A tryptophan on one helix was the landmark of this site, which also took in a neighbouring patch of phenylalanines and an arginine-rich loop. The target was a DUF2218 domain-containing protein from an unclassified Roseateles, possibly just one domain of it, and the binder was an antibody Fv. All structures, and all judgements of whether binding rose, fell or held steady, were computed rather than measured.

Target sequence: MLKSQASVATPMAEQFLFKLAKHFAKKIPVQQESHQAQLRFEFGDCRMSIAGEGESLALVFDCETPDAATQQRLHWVLDAHLELLTRREPLRPVWRALES

Starting antibody: VH: EVQLVESGGGLVQPGGSLRLSCAASGFLFEYGILHWVRQAPGKGLEWVGWIDVFDDQTDYADSVKGRFTISADTSKNTAYLQMNSLRAEDTAVYYCARGGGAFDYWGQGTLVTVSS VL: DIQMTQSPSSLSASVGDRVTITCRASQDIRNYLAWYQQKPGKAPKLLIYSASSLHSGVPSRFSGSGSGTDFTLTISSLQPEDFATYYCQQNYSYPTTFGQGTKVEIK

In silico complex, binder last:
Amino acid sequence: MLKSQASVATPMAEQFLFKLAKHFAKKIPVQQESHQAQLRFEFGDCRMSIAGEGESLALVFDCETPDAATQQRLHWVLDAHLELLTRREPLRPVWRALES
Amino acid sequence: EVQLVESGGGLVQPGGSLRLSCAASGFLFEYGILHWVRQAPGKGLEWVGWIDVFDDQTDYADSVKGRFTISADTSKNTAYLQMNSLRAEDTAVYYCARGGGAFDYWGQGTLVTVSS
Amino acid sequence: DIQMTQSPSSLSASVGDRVTITCRASQDIRNYLAWYQQKPGKAPKLLIYSASSLHSGVPSRFSGSGSGTDFTLTISSLQPEDFATYYCQQNYSYPTTFGQGTKVEIK
């Protein structure tokens, strides 16, 4: 399994976590708690969580996928839907690979 | 590789109807966000509308709202633009493009000519 | 709606010249601006997203700058294959809108 992470600084991190989790919950399994959500895609998993406080508040994405091609597809899905849902304050994660 | 291929353009009289297709491959179509963008001969680019394939939500430019409908069929990896009540000013090359913000892939376009 | 105004409408330049094209938004769009290149008879191609980020596969002679309402596309050393029309696009709010285009001709 390949792992990757992105972090997006925003004072709206909780609102965007809720909005994105609710959006995907329309068709995929989502396990949501107060400050985190697990998105269970057929092709991989993404956990959203909140990090930091005040001006360091951030929405964090932690992803696991079986290969690099699937990782790129998951990143595109998350990037595109976040951009779509946050148009007045658009956010775009910067992804990095993690050692597993 | 991501590919978008438009088809269905042609000559149609004012008041007529036409359906364009955008066949997609190389990405997860069921999670796609697709747009139609048109370009009149010798003119610039005009956004027509979009569909979020995931939840079938759509939106349209005011110039086409009520006349054009965007849909998608995930079993065929294809998005559609149904154009009704066509006018001469709808004459353009119609592109299909993908993205949540900027459009990272475009098809080659299909020409629609609305002429008496 | 947010209007996008490009300047100039056209320009002529020699191979090797530094070329700049500007794009102005009618209101603050932060950095949610893209640049596209379109050659005759072809679809547009994405060059720059988020005002300054270079899209994959785009030559490094292309760069973007600006934020808020004023944006610039720069070609540091114009090449013969850069003969094209360039468009900016705001993707801050719908309807997403394009500038009217800038035609770059090689002398």

Antibody residues carry H: (heavy) or L: (light) and are numbered sequentially along each chain. Unprefixed residues belong to the target. Each round was compared with the parent sequence, the best design up to that point.

## Round 1

H:L28I altered a CDR-H1 leucine that lay against F43 and R73. Predicted affinity was essentially unchanged, and the parent stayed. Isoleucine reached the same residues, suggesting that either branching pattern fitted.

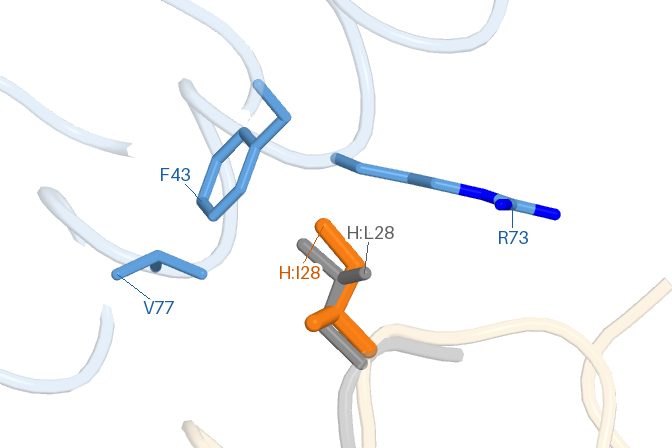
H:L28I near F43, R73 and V77, with the old side chain gray, the new one orange and target residues blue. Dashes in these pictures mark polar contacts in a single prediction; a bond that most other predictions lack is treated as absent in the text.

## Round 2

H:F54Y, H:D104N and L:Y49F came together. The CDR-H2 phenylalanine had contacted H23, F24 and K27, the CDR-H3 aspartate had hydrogen-bonded to W76, and the framework tyrosine had rested on R92. The variant was predicted to bind far more weakly and was dropped. It could not be placed reliably, leaving the cause unresolved.

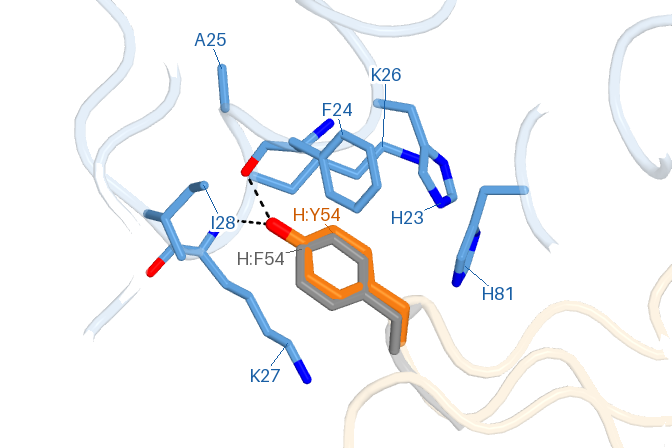
H:F54Y beside H23, F24, K27 and H81.

## Round 3

This round combined H:Y31F, H:R98W and L:R30N. H:Y31 sat among F24, F41, F43 and V77, H:R98 lay against W76, and L:R30 grazed E89. Predicted affinity decreased sharply, and the parent was retained. H:F31 kept the hydrophobic contacts and added I28, but H:W98 scarcely reached W76 and L:N30 had no stable partner. Hydrogen bonds from H:D104 to W76 and H:D52 to H23 vanished. Disruption around W76 may have contributed, though no substitution was isolated.

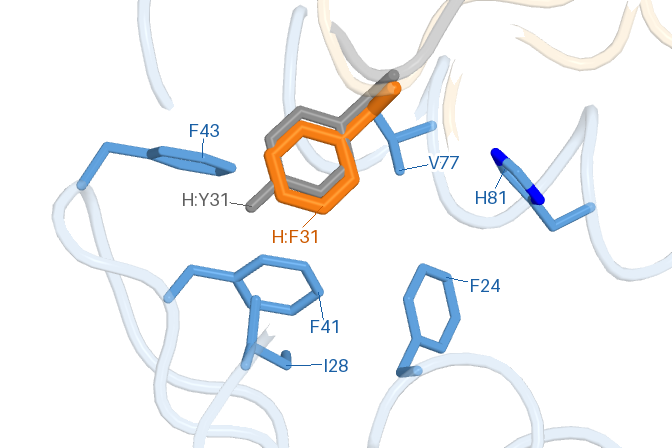
H:Y31F among F24, I28, F41, F43 and V77.

## Round 4

L:Y32G removed a CDR-L1 ring that lay on P90 and hydrogen-bonded to its backbone. The variant was predicted to bind more tightly and became the parent. Glycine hardly touched P90 and H:D52 lost contact with L84, but the H:A102 backbone gained a hydrogen bond to E83. Removing bulk may have let CDR-H3 settle against the helix, so a residue with visible contacts was not necessarily helping.

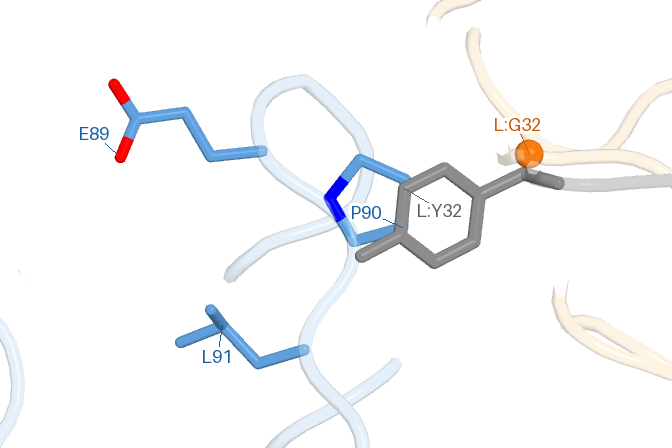
L:Y32G beside E89, P90 and L91.

## Round 5

H:G101L added a side chain where CDR-H3 only brushed E83. The result was a poorer predicted binder and was set aside. Leucine contacted E83, R87 and P90, and L:Y94 gained a hydrogen bond to R87, but the H:A102 bond to E83 disappeared. A hydrophobic group among charged residues may have displaced the loop.

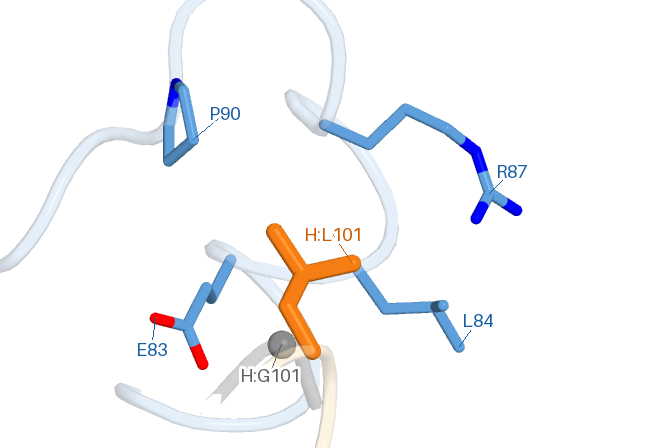
H:G101L near E83, R87 and P90.

## Round 6

H:D52H, H:V53W and H:F54Y rebuilt part of CDR-H2. H:D52 had hydrogen-bonded to H23, H:V53 had skimmed K27, and H:F54 had lain against H23, F24 and K27. Predicted affinity decreased steeply, so none was kept. No dependable complex emerged; three larger neighbours may have overcrowded the loop.

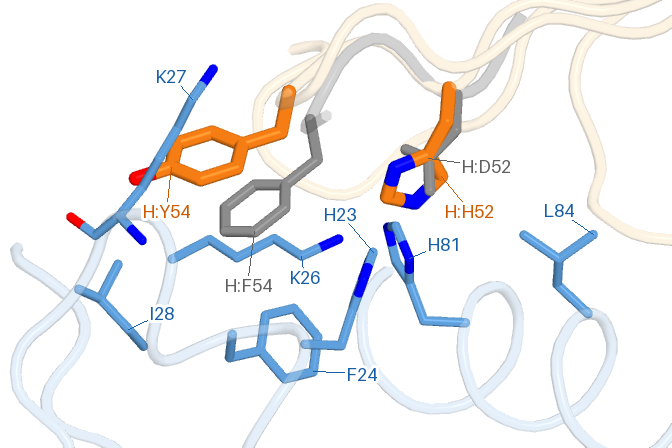
H:F54Y and H:D52H, overlaid on the parent's pose, near H23, F24, K27 and L84.

## Round 7

H:F54Y was tried alone, adding a hydroxyl to the ring beside H23, F24 and K27. Predicted binding held about level, and the parent stayed. Tyrosine preserved those contacts and hydrogen-bonded to the backbone of F24, K27 and I28, while H:Y31 lost touch with I28. The new bonds perhaps only repaid the cost of stripping water from the hydroxyl. This tolerance pointed toward the accompanying substitutions in rounds 2 and 6.

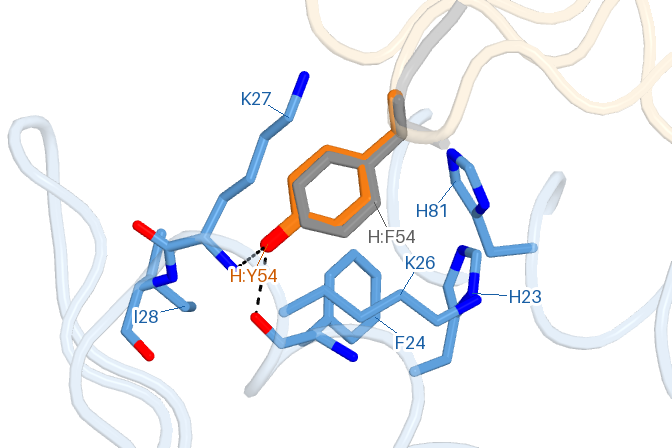
H:F54Y alongside H23, F24, K27 and I28.

## Round 8

H:G26Q, H:D104P and L:Y94E replaced, respectively, a glycine grazing R73, the hydrogen-bond partner of W76, and a ring lying on R87. This was a far poorer predicted binder and was discarded. Its placement was uncertain. Proline could not have supplied the side-chain bond to W76, but any of the three might have been responsible.

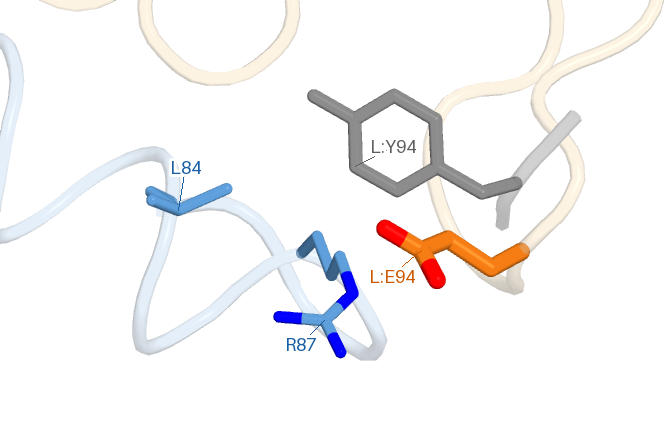
L:Y94E near L84 and R87.

## Round 9

H:D104E lengthened the acid bonded to W76 by one carbon. Predicted affinity decreased greatly, and aspartate stayed. Glutamate still bonded to W76, but the H:A102 bond to E83 was lost. The exact reach of aspartate may have positioned CDR-H3, consistent with the results for variants containing asparagine or proline here.

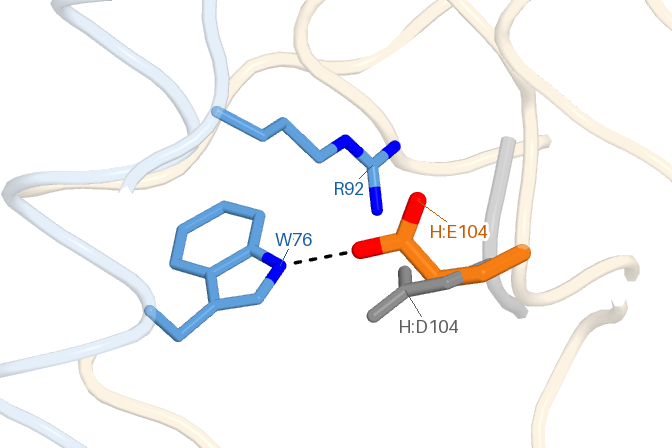
H:D104E near W76 and R92.

## Round 10

L:S50E changed a CDR-L2 serine at the fringe of R92. The variant was predicted to bind about as tightly as the parent, which was kept. Glutamate lay against R92 and bonded to its backbone, while L:Y92 gained hydrogen bonds to R88. However, the new acid approached the like-charged E83, which lost its bond to H:A102. Gains and losses plausibly cancelled.

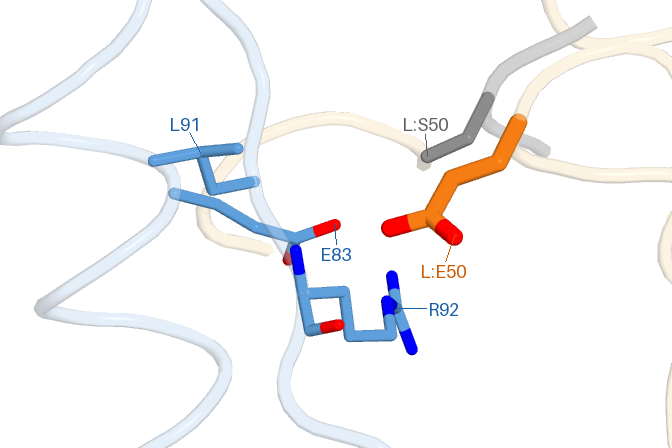
L:S50E near E83, L91 and R92.

## Round 11

H:G32D, H:G100A and L:Y92V were combined. H:G32 had grazed W76, H:G100 had skirted A80, E83 and L84, and L:Y92 had rested on R88. Much weaker binding was predicted, and the parent stood. With no trustworthy structure, crowding at the glycines could not be distinguished from loss of the ring.

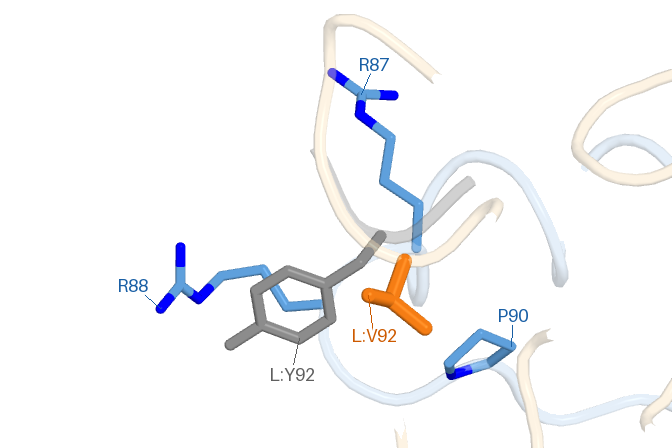
L:Y92V near R87, R88 and P90.

## Round 12

H:I33W, H:G101R and H:A102H enlarged three residues facing one helix. H:I33 had contacted A80, H81 and L84, H:G101 had brushed E83, and the H:A102 backbone had bonded to E83. The design was a much poorer predicted binder and was abandoned. It found no convincing position, possibly because the combined bulk would not fit.

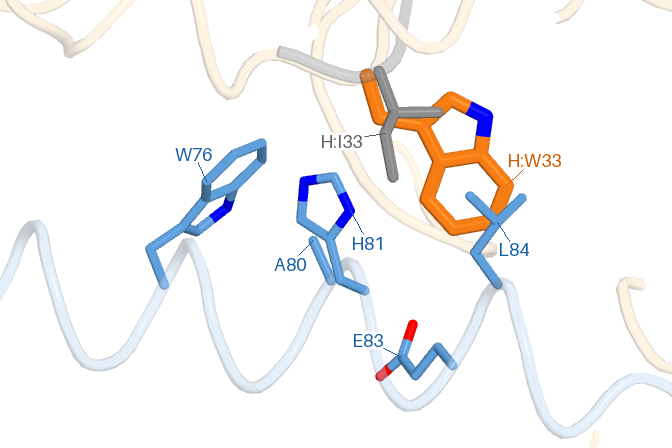
H:I33W facing W76, A80, H81 and L84.

## Round 13

H:G32K, H:D55N and L:S50W altered the glycine near W76, an aspartate touching H23 and salt-bridged to K26, and the serine near R92. Predicted affinity decreased substantially, leaving the parent in place. The modelled complex was too uncertain to explain this, although neutral asparagine could not have kept the salt bridge.

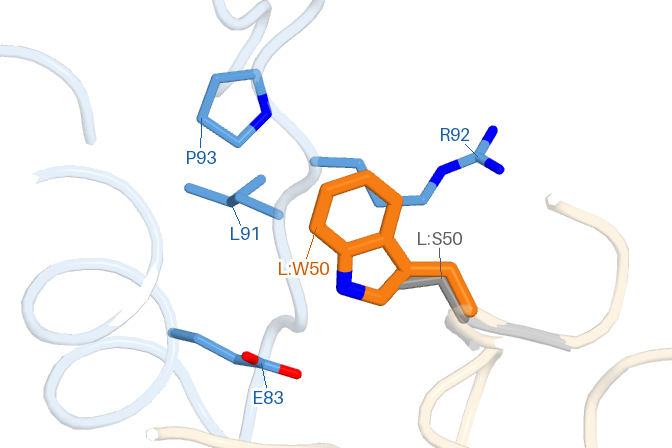
L:S50W, overlaid on the parent's pose, near E83, L91 and R92.

## Round 14

H:L28I returned alongside H:D55E and L:S93D. The leucine had contacted F43 and R73, the aspartate H23 and K26, and the CDR-L3 serine nothing consistently. Predicted affinity increased, and all three entered the parent sequence.

H:I28 kept its partners. H:E55 retained the K26 salt bridge, lay along that lysine, and hydrogen-bonded to H23 as H:D52 ceased to. L:D93 just reached R87 and R88, whose charge should suit an acid. H:F54 also gained contact with H81, and the L:N91 backbone bonded to R87. Since H:L28I had been neutral earlier, the acids were likelier contributors, but neither was tested alone.

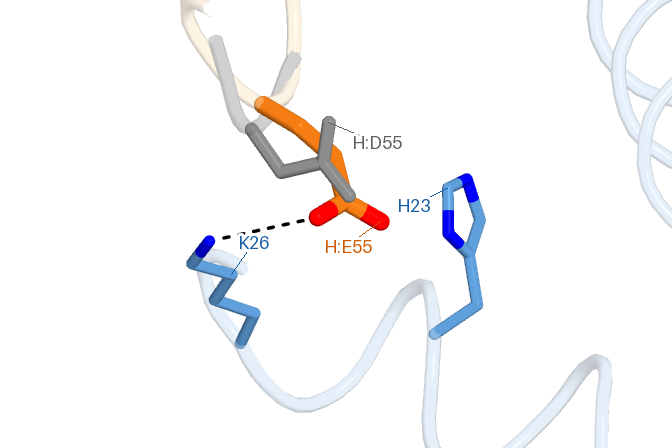
H:D55E beside H23 and K26.

## Round 15

H:F27S shrank a CDR-H1 residue that only skimmed R73. The variant was predicted to bind much more weakly and was rejected. Serine skimmed R73 too, but the L:R30 salt bridge with E89 and the L:N91 bond to R87 disappeared. Local contacts did not explain this; the ring may have supported the loop's shape from within.

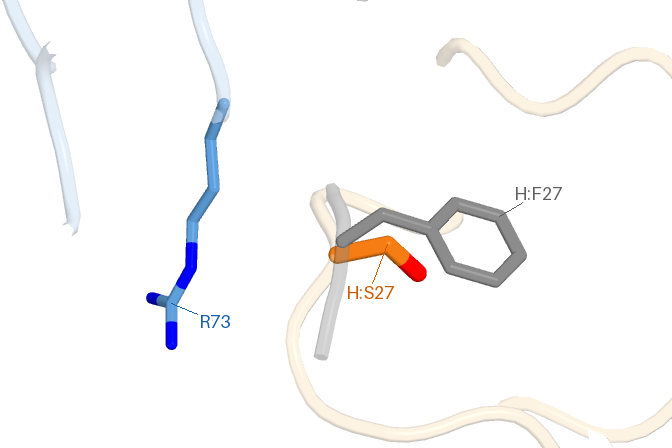
H:F27S near R73.

## Round 16

H:G100H replaced a CDR-H3 glycine whose backbone now hydrogen-bonded to R87. Predicted affinity decreased markedly, so glycine remained. Histidine contacted W76, D79, A80 and E83 and bonded to E83. Meanwhile, H:I33 traded H81 for W76, and H:A102 lost its E83 bond. The side chain probably wedged the loop out of position.

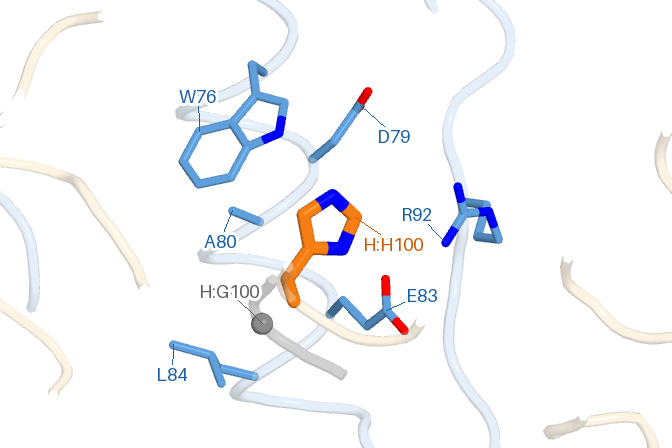
H:G100H against W76, D79, A80 and E83.

## Round 17

H:I28T, L:S53E and L:Y92F changed the isoleucine on F43 and R73, a CDR-L2 serine without steady contacts, and the tyrosine on R88. The variant was predicted to bind more weakly and was not adopted. H:T28 and L:F92 kept their partners, L:E53 found none, and H:E30 came near the like-charged E42. That repulsion, or polar threonine beside F43, might have contributed.

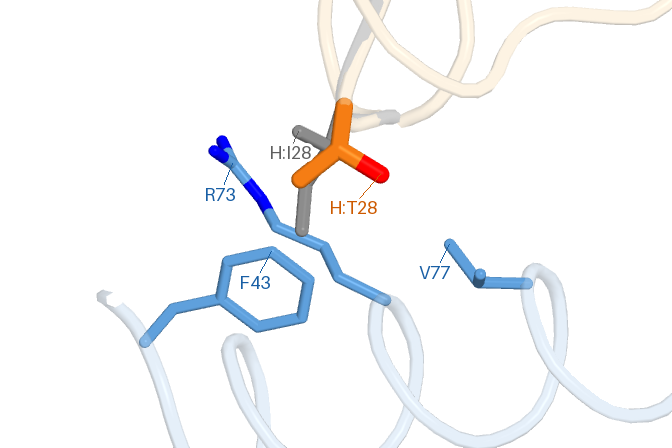
H:I28T near F43, R73 and V77.

## The resulting design

The best design came from round 14 and carried H:L28I, H:D55E, L:Y32G and L:S93D. It was a better predicted binder than the starting antibody, with a confidently modelled interface.

Final sequence: VH: EVQLVESGGGLVQPGGSLRLSCAASGFIFEYGILHWVRQAPGKGLEWVGWIDVFEDQTDYADSVKGRFTISADTSKNTAYLQMNSLRAEDTAVYYCARGGGAFDYWGQGTLVTVSS VL: DIQMTQSPSSLSASVGDRVTITCRASQDIRNGLAWYQQKPGKAPKLLIYSASSLHSGVPSRFSGSGSGTDFTLTISSLQPEDFATYYCQQNYDYPTTFGQGTKVEIK

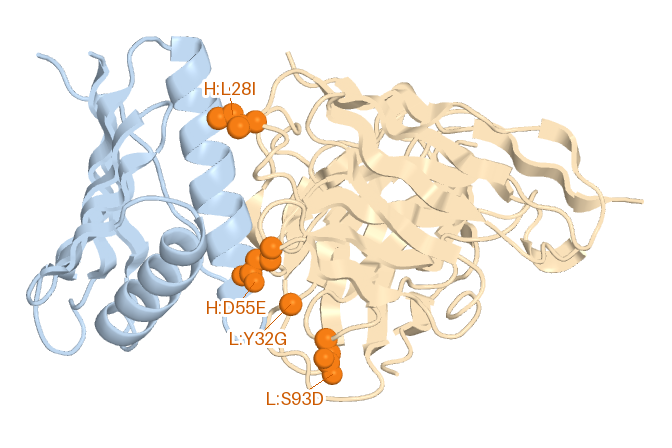
The final complex, with the target pale blue, the antibody pale orange and side chains differing from the start as orange spheres.

## What the target wanted

The predictions favored hydrophobic cover for the phenylalanine patch: leucine or isoleucine at H:28, and either phenylalanine or tyrosine at H:54. The best model also placed H:Y31 among F24, F41, F43 and V77, with H:I33 and H:W50 on L84, although these were never varied alone.

At W76, the favored arrangement paired H:R98 with aspartate specifically at H:104. Glycines at H:100 and H:101 suited the close approach to E83 and R87, and glycine outperformed tyrosine at L:32. Around the edge, the best design offered acids at H:55 and L:93 to basic residues, L:R30 to E89, and tyrosines at L:49, L:92 and L:94 to arginines.

The predictions argued against adding bulk at the CDR-H3 tip, lengthening H:D104 or replacing the H:F27 ring with serine. Extra contacts alone did not reliably increase predicted affinity, particularly when existing backbone hydrogen bonds were lost.